# Editing a nanobody against a Pedobacter lipocalin-like protein

Target, a lipocalin-like domain-containing protein from Pedobacter: MKSALKILFVLLVVLTSSCKKEFKETQEKMALLTKRSGWITLKVEKKSSTGTWLDITGTPLPHEKDNALIFDPWYKWAIDAGLLKLPGDAQIIAYGSWSFVDKGIQIEEGNLMEINELTETSLIVIVNSTTESFRYTYGHP

Starting nanobody, numbered sequentially along its chain: DVQLQESGGGLVQAGGSLRLSCAASGSLSRFASVGWWRQAPGKEREFVARITSTGRTDLADSVKGRFTISIDSAENTLALQMNRLKPEDTAVYYCFAKRLFPYWGQGTQVTVSS

Every structure and binding outcome here is a computed prediction, not a measurement.

1. In the starting binder, our first template, CDR3 residue Pro102 grazes target Tyr136, and Tyr103 brushes target Glu109, Gly110 and Asn111. True or false: p.Pro102Asn with p.Tyr103Trp makes a weaker binder? True, predicted binding weakens. Asn102 still grazes Tyr136 and Trp103 rests against Asn111, while binder Arg56 loses its packing against target Asp89. Neither edit can be blamed alone.

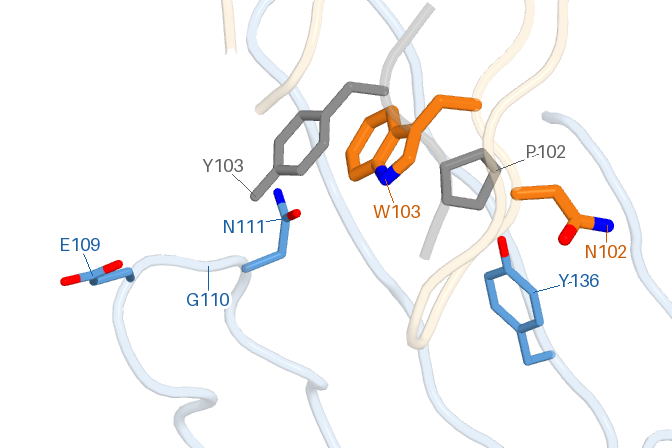
Edits p.Pro102Asn and p.Tyr103Trp, with old side chains gray, new ones orange, and target Glu109, Gly110, Asn111 and Tyr136 blue. Here and below, any dashes link polar atoms that lie close in one sampled model; some don't hold up in repeat predictions, and the text doesn't count them.

2. In CDR3, Arg99 lies against target Trp77 and hydrogen-bonds to the backbone of Tyr95, Glu108 and Glu109. Binder Leu100 nestles among target Leu69, Trp77, Ile79 and Ile107. Does the variant with p.Arg99Tyr and p.Leu100Asn outperform the template? No, it is predicted to bind far worse. No reliable pose emerges, but polar asparagine probably suits that hydrophobic pocket poorly.

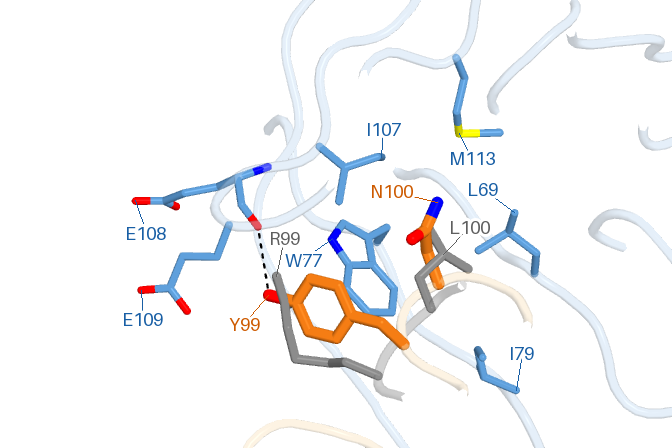
Edits p.Arg99Tyr and p.Leu100Asn with target Leu69, Trp77, Ile79, Ile107 and Glu109.

3. Binder Arg99 retains its Trp77 contact and hydrogen bonds to the target backbone. Does p.Arg99Leu weaken binding? Yes, in the model it does. Leucine only skims target Trp77, Ala94 and Glu109, which suggests that this position needs a longer or positively charged side chain.

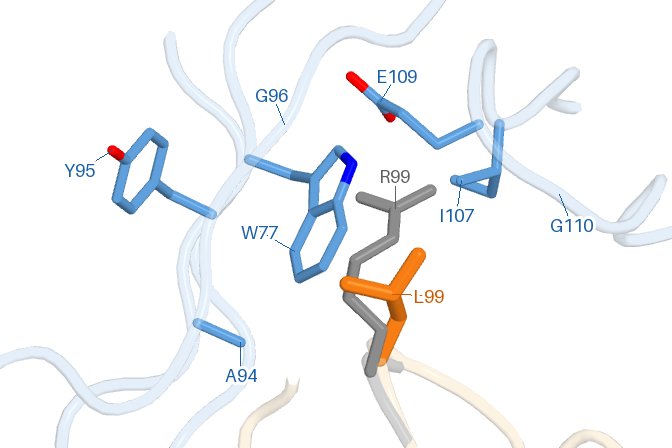
Edit p.Arg99Leu with target Trp77, Ala94, Tyr95 and Glu109.

4. Thr52 in CDR2 has no steady target contact, while Arg99 engages the target's Trp77 and backbone. Is binding lower or higher after p.Thr52Val with p.Arg99Lys? Higher, by prediction, and this variant becomes the template. Val52 also lacks a partner, and Lys99 keeps the charge and Trp77 contact without the backbone bonds. Binder Arg50 loses a hydrogen bond to target His63, and Arg56 its packing against target Asp89. These contacts do not explain the gain, and neither edit can claim it alone.

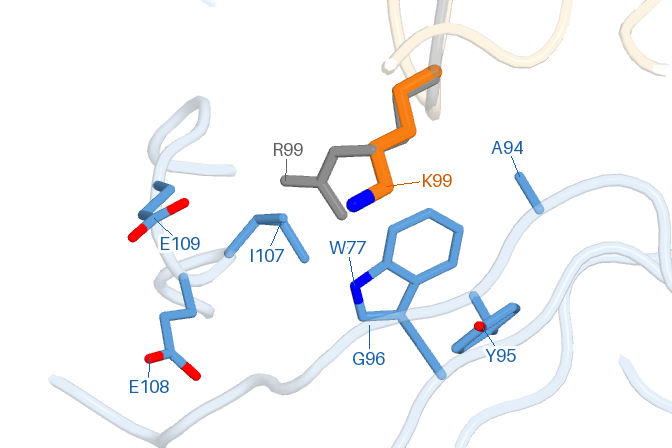
Edit p.Arg99Lys with target Trp77, Tyr95, Glu108 and Glu109.

5. Asp58 in CDR2 has no steady partner, and Leu100 occupies the target's hydrophobic pocket. True or false: p.Asp58Leu with p.Leu100Phe makes a weaker binder? True, predicted binding becomes far weaker. Leu58 brushes target Leu61 and His63, while Phe100 trades target Ile79 for Met113. A salt bridge from binder Arg30 to target Glu109 disappears. Either edit could contribute.

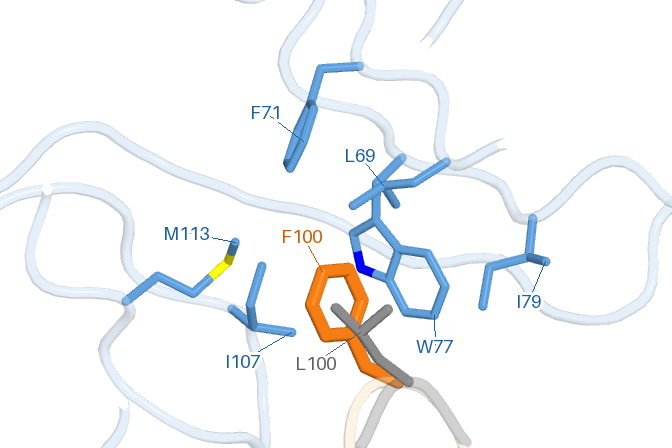
Edit p.Leu100Phe with target Leu69, Trp77, Ile79, Ile107 and Met113.

6. Binder Leu100 touches target Leu69, Trp77, Ile79 and Ile107. Does p.Leu100Phe alone outperform the template? No, it underperforms in predicted binding. The ring again exchanges Ile79 for Met113, and binder Lys99 gains a salt bridge to target Glu109. Branched leucine probably fits the pocket better. The larger drop in step 5 suggests that p.Asp58Leu adds a cost there.

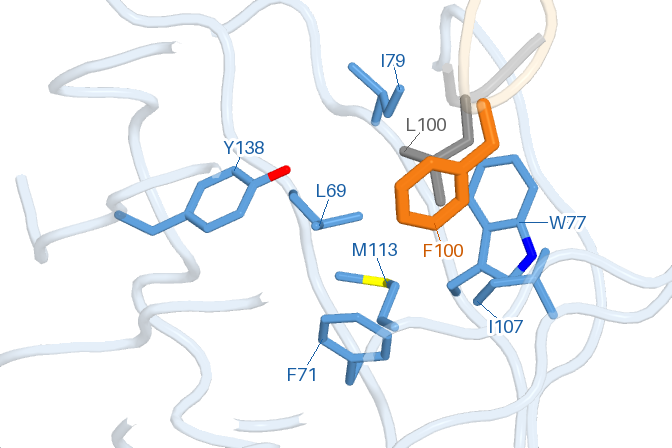
Edit p.Leu100Phe with target Leu69, Phe71, Trp77, Ile79 and Met113.

7. Phe101 in CDR3 sits against target Asn111, Met113, Val127 and Tyr136. Does p.Phe101Trp weaken binding? Yes, it is predicted to. Tryptophan keeps the other partners but swaps Asn111 for target Ile107. Its larger ring may fit this mostly hydrophobic patch less comfortably.

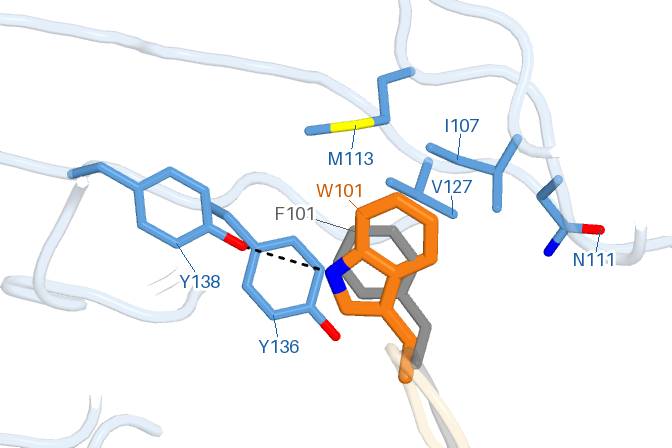
Edit p.Phe101Trp with target Ile107, Asn111, Met113, Val127 and Tyr136.

8. Arg56 in CDR2 leans on target Leu86 and forms a salt bridge with Asp89, while binder Leu100 fills its pocket. Is binding lower or higher after p.Arg56Thr with p.Leu100Tyr? Far lower, by prediction. The binder cannot be placed with confidence. Removing a charge pair and forcing a bulky, hydroxyl-bearing ring into a nonpolar site are both plausible causes.

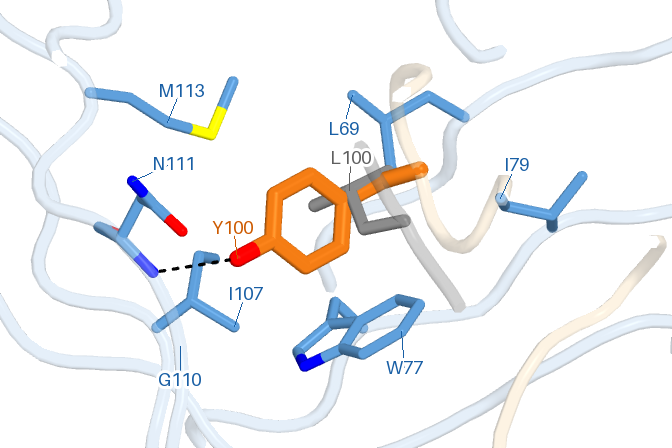
Edit p.Leu100Tyr with target Leu69, Trp77, Ile79 and Ile107.

9. Binder Val52 has no steady contact, and Phe101 covers target Asn111, Met113, Val127 and Tyr136. True or false: p.Val52Thr with p.Phe101Leu makes a weaker binder? False; predicted binding barely shifts, and the template stays. Leu101 keeps only Met113 and Tyr136. Binder Phe47, Arg50 and Tyr103 gain contacts with target Leu61, His63 and Asn111, respectively, while binder Ala32 and Leu100 lose target Ile93 and Ile79. Gains and losses may cancel.

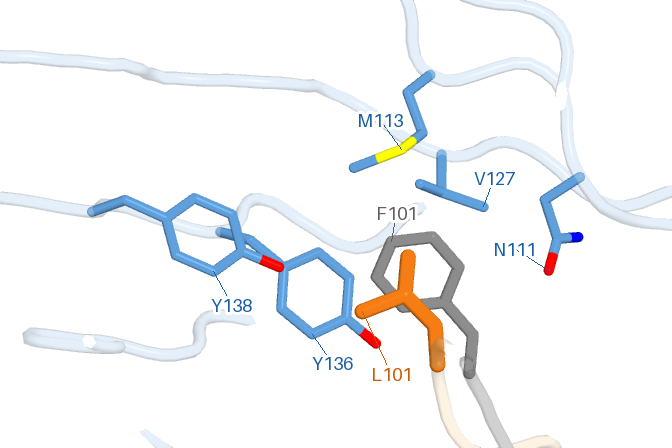
Edit p.Phe101Leu with target Asn111, Met113, Val127 and Tyr136.

10. Binder Thr57, in CDR2, makes no lasting contact with the target. Does the p.Thr57Ile variant outperform the template? No, they are predicted to bind alike, and the edit is dropped. Isoleucine finds no partner either, which probably explains the lack of change.

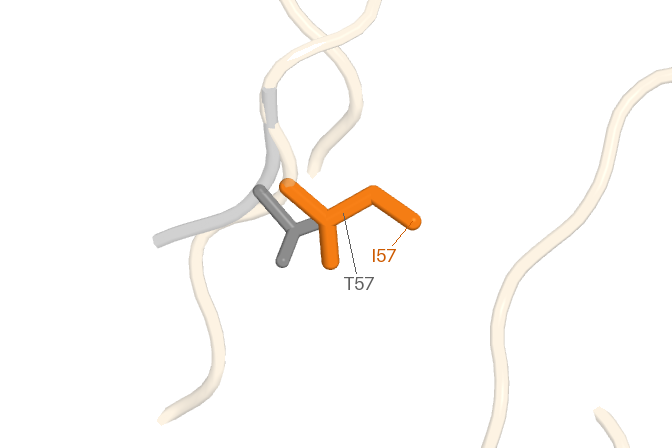
Edit p.Thr57Ile, with no target residue near enough to draw.

11. In CDR2, Arg50 forms a salt bridge with target Glu64, and Arg56 engages target Leu86 and Asp89. Does p.Arg50Tyr with p.Arg56Val weaken binding? Yes, computed binding falls. Tyr50 meets target Leu61, His63 and Leu86, and Val56 meets target Leu86 and Gly88. Binder Phe47 and Val52 gain packing, but Ala32 loses its own, and the salt bridges of Arg30, Arg50 and Arg56 vanish. The new packing apparently cannot cover these losses.

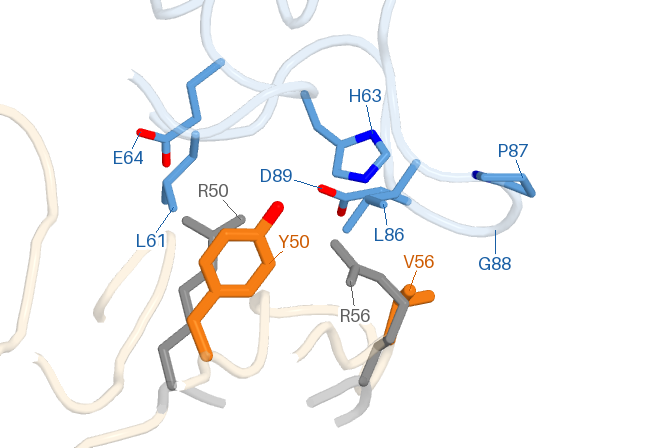
Edits p.Arg50Tyr and p.Arg56Val with target Leu61, His63, Glu64, Leu86 and Asp89.

12. Binder Arg56 lies along target Leu86 and pairs with Asp89. Is binding lower or higher after p.Arg56Ser? Lower, in the model. Serine hydrogen-bonds to Asp89 but misses Leu86, and binder Arg30 loses its bridge to target Glu109. A short, neutral side chain seems a poor substitute for arginine's reach and charge.

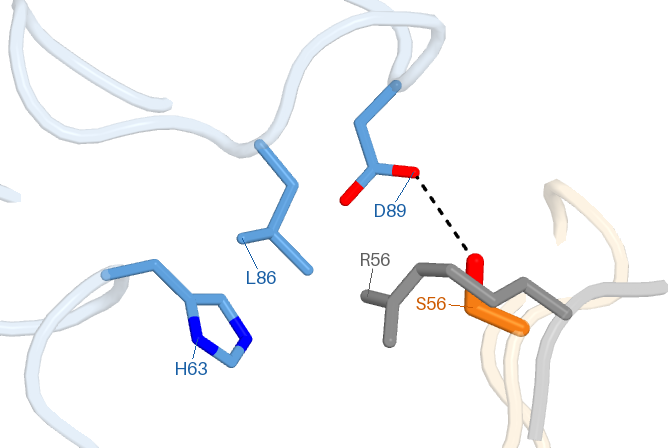
Edit p.Arg56Ser with target His63, Leu86 and Asp89.

13. Binder Arg50 holds its salt bridge with target Glu64. True or false: p.Arg50His makes a weaker binder? False, predicted binding strengthens, and this variant becomes the template. Histidine only grazes target Leu61 and Glu64, and binder Arg30 loses its salt bridge. However, binder Phe47 and Asp58 now settle against Leu61, and Asp58 hydrogen-bonds to target His63. The shorter side chain may let its neighbors close in.

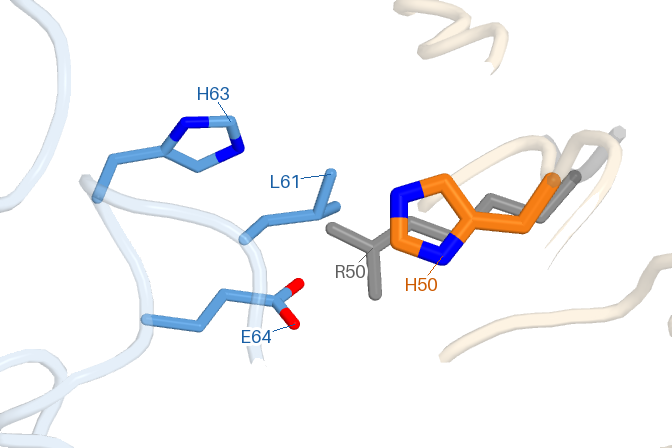
Edit p.Arg50His with target Leu61, His63 and Glu64.

14. Binder Tyr103 lightly touches target Gly110 and Asn111. Does the p.Tyr103Phe variant outperform the template? No, their predicted binding is similar, so tyrosine stays. Phenylalanine makes no steady contact, suggesting that the hydroxyl and those glancing contacts contribute little.

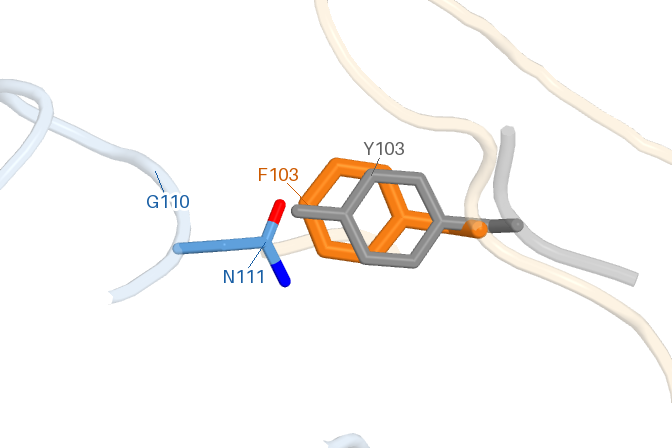
Edit p.Tyr103Phe with target Gly110 and Asn111.

15. Binder Arg56 still engages target Leu86 and Asp89, and Tyr103 skims target Gly110 and Asn111. Does p.Arg56Ser with p.Tyr103Phe weaken binding? Yes, it is expected to. Ser56 hardly reaches Asp89, Phe103 brushes Asn111, and binder Arg45 approaches the like-charged target Lys46. Steps 12 and 14 point to the loss of Arg56 as the likelier cause.

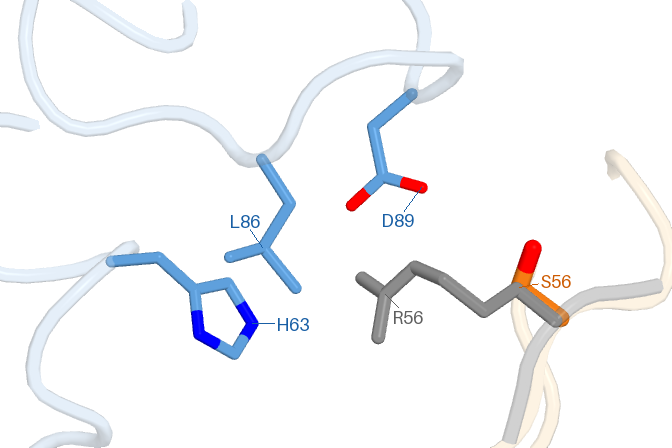
Edit p.Arg56Ser beside target His63, Leu86 and Asp89.

16. Binder Asp58 touches target Leu61 and hydrogen-bonds to His63, close to the like-charged Glu64. Binder Phe101 covers the patch around target Met113. Is binding lower or higher after p.Asp58Tyr with p.Phe101Trp? Far lower, as modeled. Tyr58 meets target His63 and Leu86 and hydrogen-bonds to Asp89, while Trp101 adds target Ile107. Binder Arg30 regains its bridge, but Arg56 loses Leu86 and Arg45 nears target Lys46. Tyrosine may crowd Arg56, compounding the tryptophan penalty of step 7.

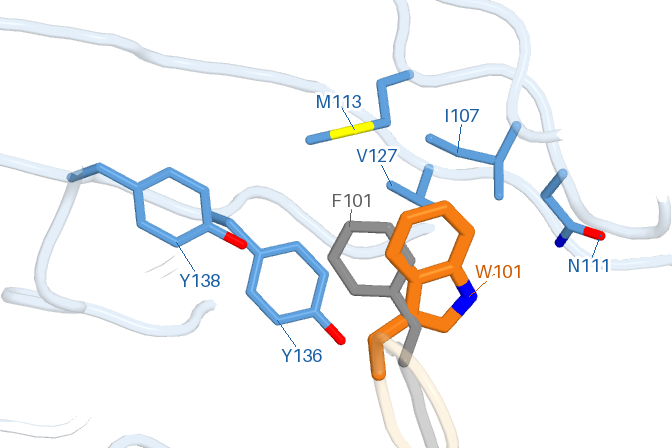
Edit p.Phe101Trp among target Ile107, Asn111, Met113, Val127 and Tyr136.

17. Binder Phe101 contacts target Asn111, Met113, Val127 and Tyr136, the last of which binder Pro102 grazes. True or false: p.Phe101Ala with p.Pro102Ile makes a weaker binder? True, predicted binding weakens. Both new residues merely brush Tyr136. Binder Leu100 trades target Ile79 for Met113, Trp37 reaches target Gly58, and Arg45 nears target Lys46. Alanine probably leaves the patch uncovered, though losing proline's rigidity may also matter.

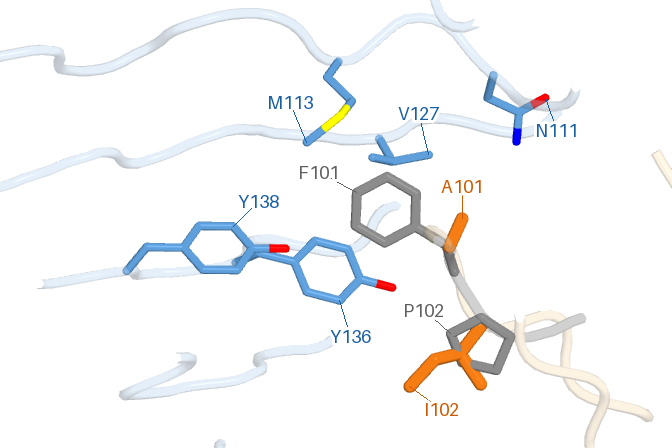
Edits p.Phe101Ala and p.Pro102Ile with target Asn111, Met113, Val127 and Tyr136.

The best design carries p.Arg50His, p.Thr52Val and p.Arg99Lys. Its interface is modeled with confidence, and it is predicted to bind far better than the starting nanobody.

Final sequence: DVQLQESGGGLVQAGGSLRLSCAASGSLSRFASVGWWRQAPGKEREFVAHIVSTGRTDLADSVKGRFTISIDSAENTLALQMNRLKPEDTAVYYCFAKKLFPYWGQGTQVTVSS

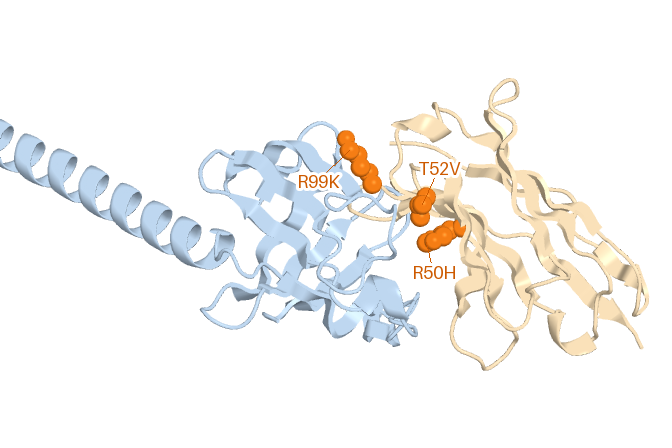
The final complex, with the target pale blue, the binder pale orange, and the changed side chains His50, Val52 and Lys99 as orange spheres.

The predictions favor a CDR3 that matches the target's hydrophobic strands in size. Binder position 100 prefers leucine, set among target Leu69, Trp77, Ile79 and Ile107. Position 101 suits phenylalanine against target Asn111, Met113, Val127 and Tyr136, although leucine is tolerated alongside p.Val52Thr. Position 99 appears to want a long, positive side chain beside target Trp77.

In CDR2, they favor Arg56 reaching target Leu86 and Asp89, and histidine over arginine at 50. With that histidine, binder Asp58 meets target Leu61 and His63, and framework Phe47 joins it on Leu61. Ala32 in CDR1 adds a contact with target Ile93.

The predictions argue against larger rings at 100 and 101, leucine at 99 and short, neutral residues at 56. Asparagine at 100, alanine at 101 and leucine or tyrosine at 58 also look unfavorable, though each is tested only alongside another edit. Isoleucine at 57 and phenylalanine at 103 make little difference.